Engineer: What is the target?

Analyst: An IPExxxVDY family protein from Bacteroidota, or possibly one domain of it. Every structure and outcome here is a computational prediction, not an assay measurement.

Engineer: Here is the target sequence: MGKPHKYSLTDIPSTCTLAFGILSDEQDYRLCWLLNKSFGLSLIRQPDLPVATAQAPQAQAFSCFESKGSADKPLCRLVSNRSREGLWLTEHRQLDYIMLIHPTDEPCAFTENLKKTLTMRIPEIRGLFGLDGKAFANLL

And the starting 65-residue minibinder: NPYNTPRYLRFRRQFVDFFADALAAGDSEEEIKEFLRNQLKGEGFSPEVADVLIAEVVEIYRRRQ

Where is the site?

Analyst: It centres on a target helical stretch carrying Y29, R30, C32, W33 and K37, with loop residues Q27 and L43 to R45 and strand residue F65 nearby. The binder faces it with its first two helices and the loop between them.

Engineer: The first step combines binder mutations F15→Y, D21→E and Q39→F. Is that likely to strengthen binding?

Analyst: No, it probably weakens it, so the start remains the working design. In helix 1, Y15 still rests on target Y29, and E21 forms a salt bridge with target R30, which D21 only grazed. In helix 2, F39 trades Q39's hydrogen bonds to the target backbone for broader packing and a backbone bond to R45. Binder F11, F18 and D27 lose some packing, but no single cause stands out.

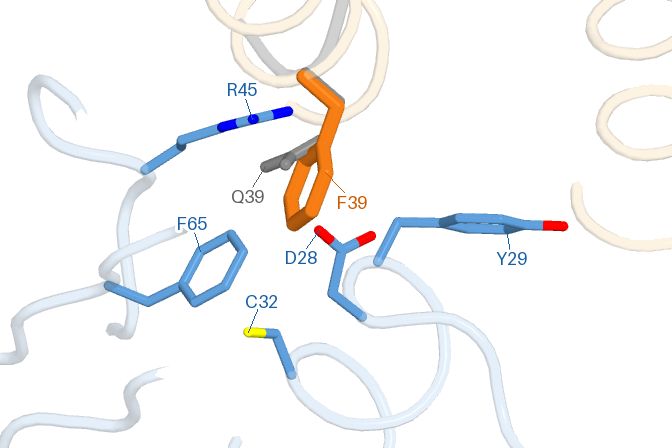
Q39→F by target Y29, C32, R45 and F65, old binder laid onto the new pose, with the old side chain gray, the new orange and target residues blue. Dashes in these pictures mark polar contacts in a single prediction; a bond that most other predictions lack is treated as absent in the text.

Engineer: Is A22→E, in helix 1, a tighter or a looser binder?

Analyst: Neither; predicted affinity about matches, and it isn't kept. Alanine hardly reached target R30, whereas glutamate pairs with it and hydrogen-bonds to target W33. Binder D27 loses its own bond to W33, perhaps cancelling the gain.

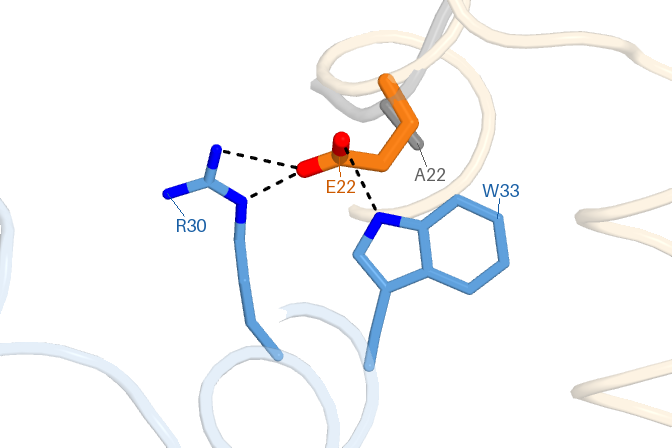
A22→E beside target R30 and W33.

Engineer: Does Q39→F alone improve binding, or is it a liability?

Analyst: It improves predicted binding and becomes the working design. The ring packs against target Y29, R45 and F65, which may outweigh glutamine's lost hydrogen bonds. Binder D21 now pairs with R30 too. The first step's loss therefore probably involved its other mutations.

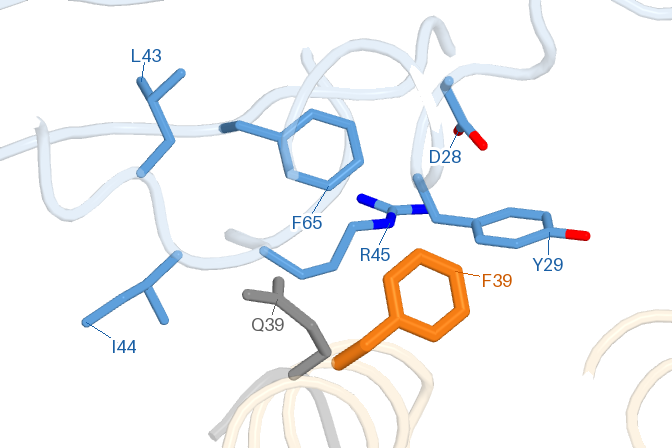
Q39→F among target Y29, L43, R45 and F65.

Engineer: Are Q14→F, D27→N and N38→Q likely to strengthen binding?

Analyst: No, they probably weaken it greatly and are dropped. Binder Q14 and N38 were peripheral, while the loop's D27 hydrogen-bonded to target W33. The variant can't be placed reliably, so its contacts offer no explanation.

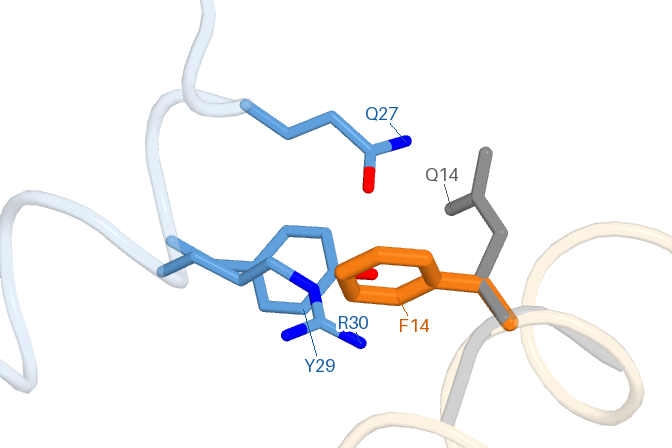
Q14→F near target Q27, Y29 and R30, with the variant laid onto the earlier pose.

Engineer: With D21→G, E31→D and E43→Q, tighter or looser?

Analyst: Far looser, by prediction, so we discard them. The original acids formed salt bridges with target R30, K37 and R45 respectively, and all vanish. Glycine has no side chain, aspartate is shorter and glutamine is uncharged. Charge pairing seems to matter collectively, though glycine may also destabilize helix 1.

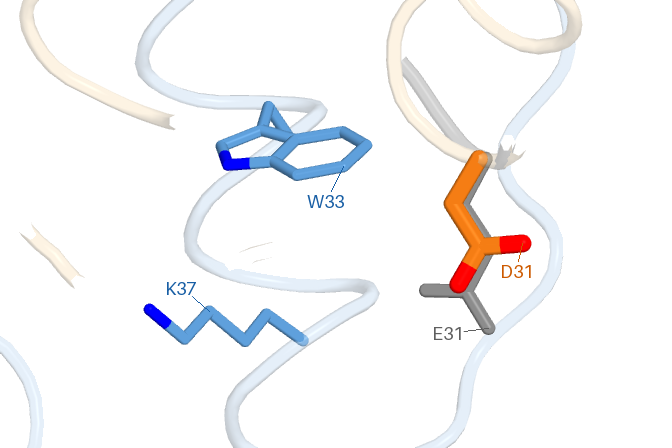
E31→D near target W33 and K37.

Engineer: Do Q14→W, I32→L and F35→L help, or are they a liability?

Analyst: A large predicted liability, and not kept. In helix 2, I32 lay against target W33, and F35 against Y29, C32 and W33. Leucine may fill F35's place poorly, but with several mutations and no dependable pose, that is conjecture.

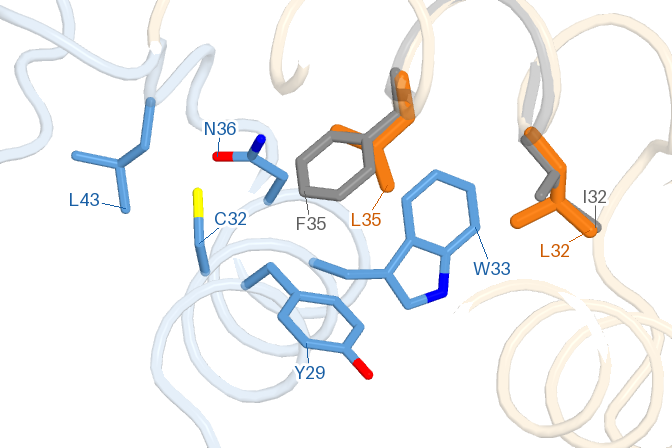
F35→L and I32→L by target Y29, C32 and W33, with the variant laid onto the earlier pose.

Engineer: Are N38→K, F39→T and R64→Q likely to strengthen binding?

Analyst: Yes, likely, and this becomes the working design. K38 packs on target I44, where asparagine only brushed R45. T39 keeps the R45 contact but gives up Y29 and F65, so a ring there isn't essential. Position 64, in helix 3, stays clear of the target. Binder Q14 regains its starting hydrogen bond to target Q27, and binder R10 no longer sits near the like-charged target R84. No mutation can take sole credit.

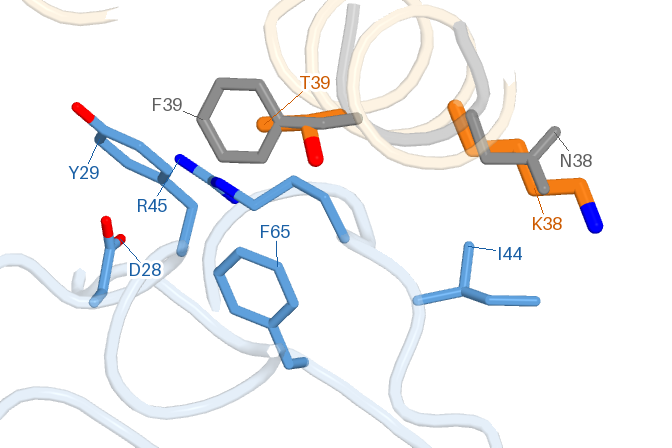
F39→T and N38→K by target Y29, I44, R45 and F65.

Engineer: What about E31→S, I32→R and K38→H: tighter or looser?

Analyst: Predicted to be much looser, so they're set aside. H38 still meets target I44, but S31 loses the salt bridge to K37 and R32 leaves W33. Binder F35 also slips off target C32. Losing an acid and a hydrophobic contact together plausibly explains it.

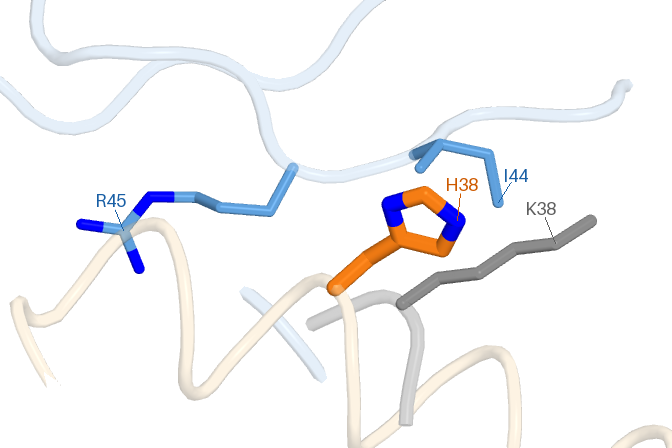
K38→H beside target I44 and R45.

Engineer: Do F18→L, D21→E and F35→V improve binding?

Analyst: They're a severe predicted liability and go no further. Helix 1's F18 covered target Y29, R30 and W33, beside D21's bridge to R30. No trustworthy pose emerges; shrinking both F18 and F35 may leave the target's aromatics poorly covered.

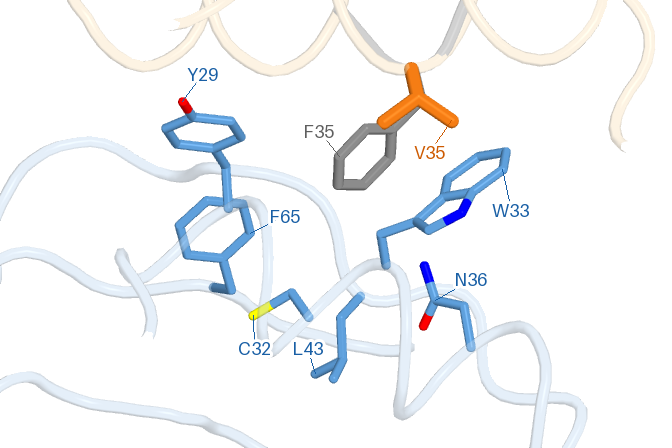
F35→V by target Y29, C32 and W33, with the variant laid onto the earlier pose.

Engineer: Is F35→E by itself likely to strengthen binding?

Analyst: No, it probably weakens it drastically, and F35 stays. The binding mode becomes uncertain, but this step isolates the position. Replacing a ring with a charge against target Y29, C32 and W33 presumably sacrifices packing and makes burial costly.

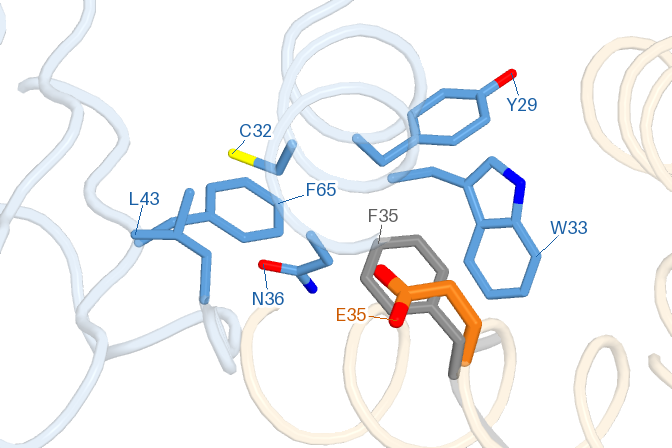
F35→E by target Y29, C32 and W33, with the variant laid onto the earlier pose.

Engineer: Is the D27→A variant tighter or looser?

Analyst: Neither; computed affinity is about level, and D27 stays. Alanine loses the hydrogen bond to target W33 but still packs there, joined by binder A22. That bond looks dispensable.

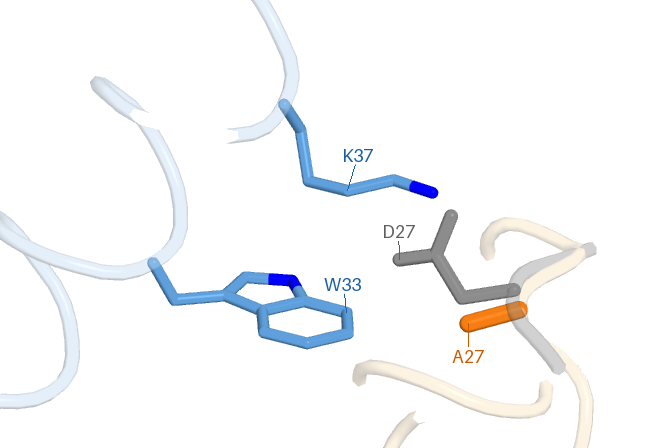
D27→A near target W33 and K37.

Engineer: Are F18→I, E31→Q and I32→Y an improvement or a liability?

Analyst: A major predicted liability, so they're dropped, and no pose is credible. They remove binder F18's ring, neutralize the partner of target K37 and add bulk beside target W33. Any of these could contribute.

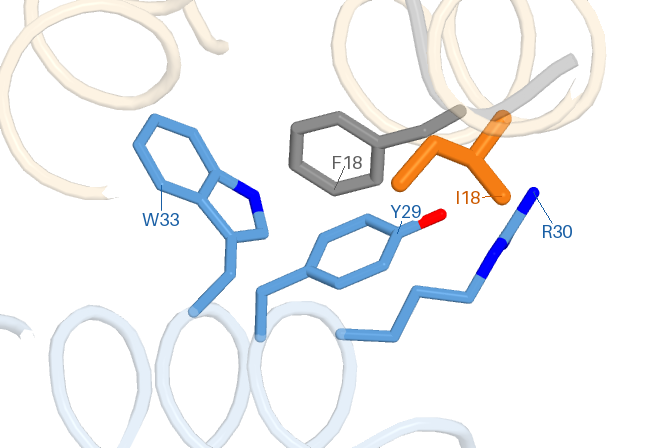
F18→I by target Y29, R30 and W33, with the variant laid onto the earlier pose.

Engineer: Are Q14→N, I54→V and Q64→R likely to strengthen binding?

Analyst: No, probably neutral, and not adopted. The shorter N14 loses the hydrogen bond to target Q27, while the helix 3 positions remain off the interface. Restoring R64 without evident cost suggests the earlier gain came mainly from binder positions 38 and 39.

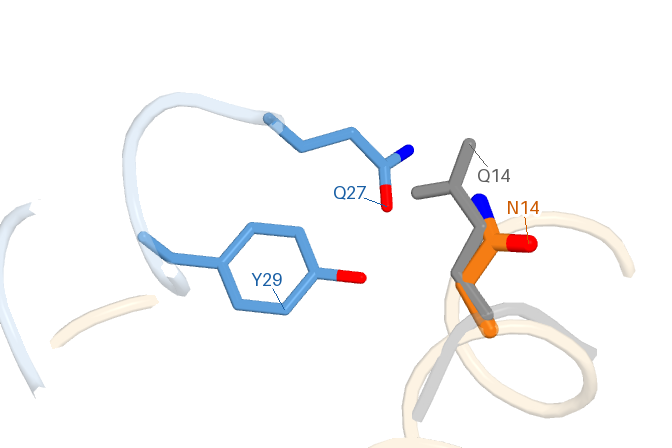
Q14→N near target Q27 and Y29.

Engineer: And I32→M, tighter or looser?

Analyst: Neither; modelled affinity is much the same, so I32 stays. Methionine packs on target W33 as isoleucine did, suggesting a flexible hydrophobic side chain can do the same job.

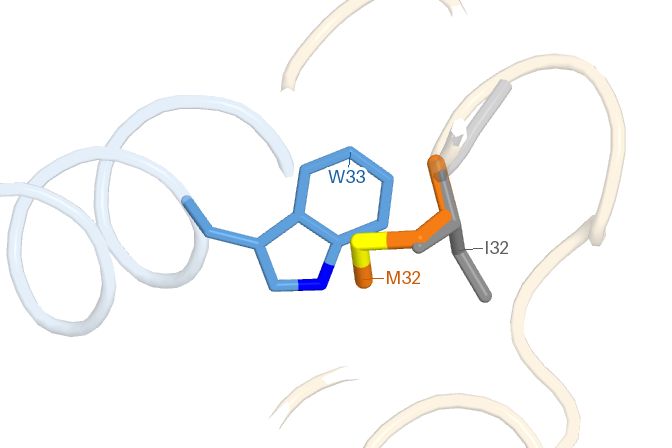
I32→M beside target W33.

Engineer: Do Q14→L, D27→N and T39→R improve binding?

Analyst: They're expected to harm it badly and aren't kept. Binder Q14 and D27 hydrogen-bonded to target Q27 and W33, and T39 touched R45. Arginine might repel R45, but the pose is too uncertain to tell.

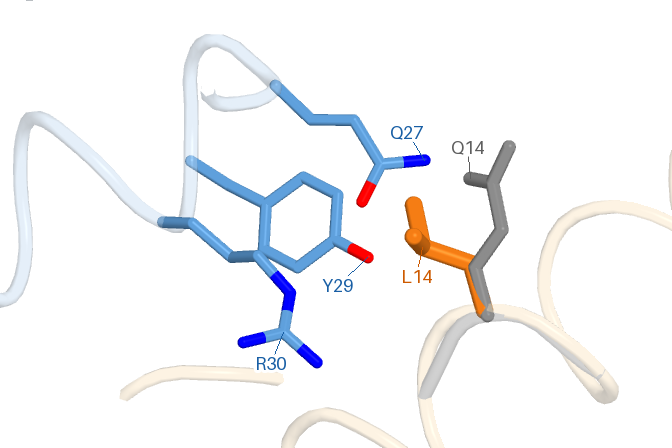
Q14→L near target Q27, Y29 and R30, with the variant laid onto the earlier pose.

Engineer: Are F15→Y, F18→L and E43→D likely to strengthen binding?

Analyst: No, they probably weaken it sharply and are dropped. Binder F15 and F18 both packed on target Y29, and E43 bridged to R45. Lost ring packing or a shorter acid could be responsible, though no convincing pose confirms either.

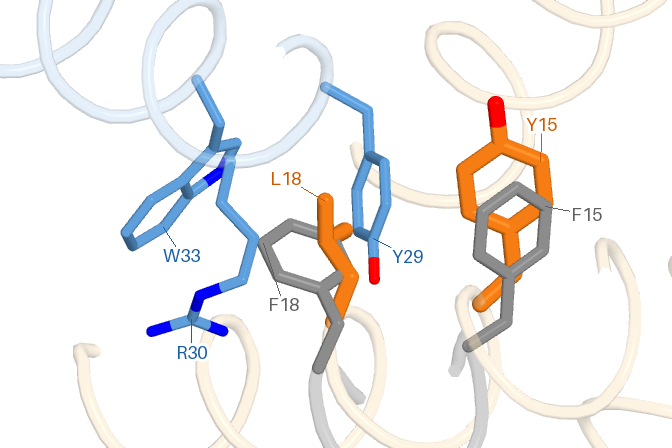
F18→L and F15→Y by target Y29, R30 and W33.

Engineer: Which design comes out best?

Analyst: The one carrying N38→K, Q39→T and R64→Q relative to the start. It has far better predicted binding and a confidently modelled interface.

Its sequence is: NPYNTPRYLRFRRQFVDFFADALAAGDSEEEIKEFLRKTLKGEGFSPEVADVLIAEVVEIYRRQQ

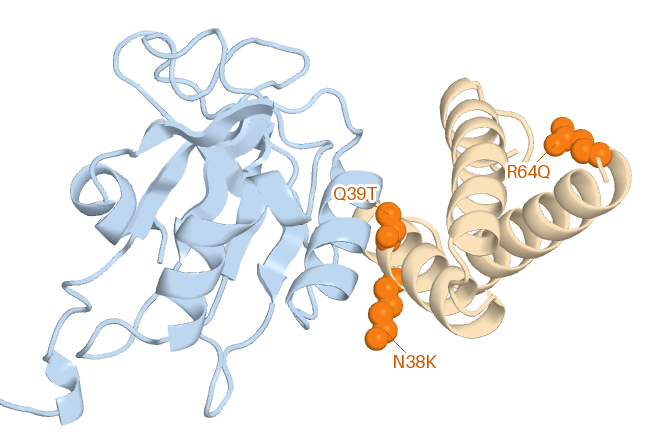
The whole final complex, target pale blue and binder pale orange, with side chains that differ from the start as orange spheres.

Engineer: So what does this target want from a binder?

Analyst: The predictions favor a hydrophobic core against target Y29, C32 and W33: phenylalanine at binder positions 15, 18 and 35, and isoleucine or methionine at 32. The evidence is firmest for F35, since F15 and F18 change only in combinations. Around that core, they favor binder acids D21, E31 and E43 facing target R30, K37 and R45, with K38 and T39 packing on target I44 and R45.

The hydrogen bonds from binder Q14 and D27 appear optional, and an extra acid at 22 adds nothing clear. Avoid a charge at 35, and be wary of smaller side chains at 18 or 35, large hydrophobic ones at 14, and removing the salt bridges together.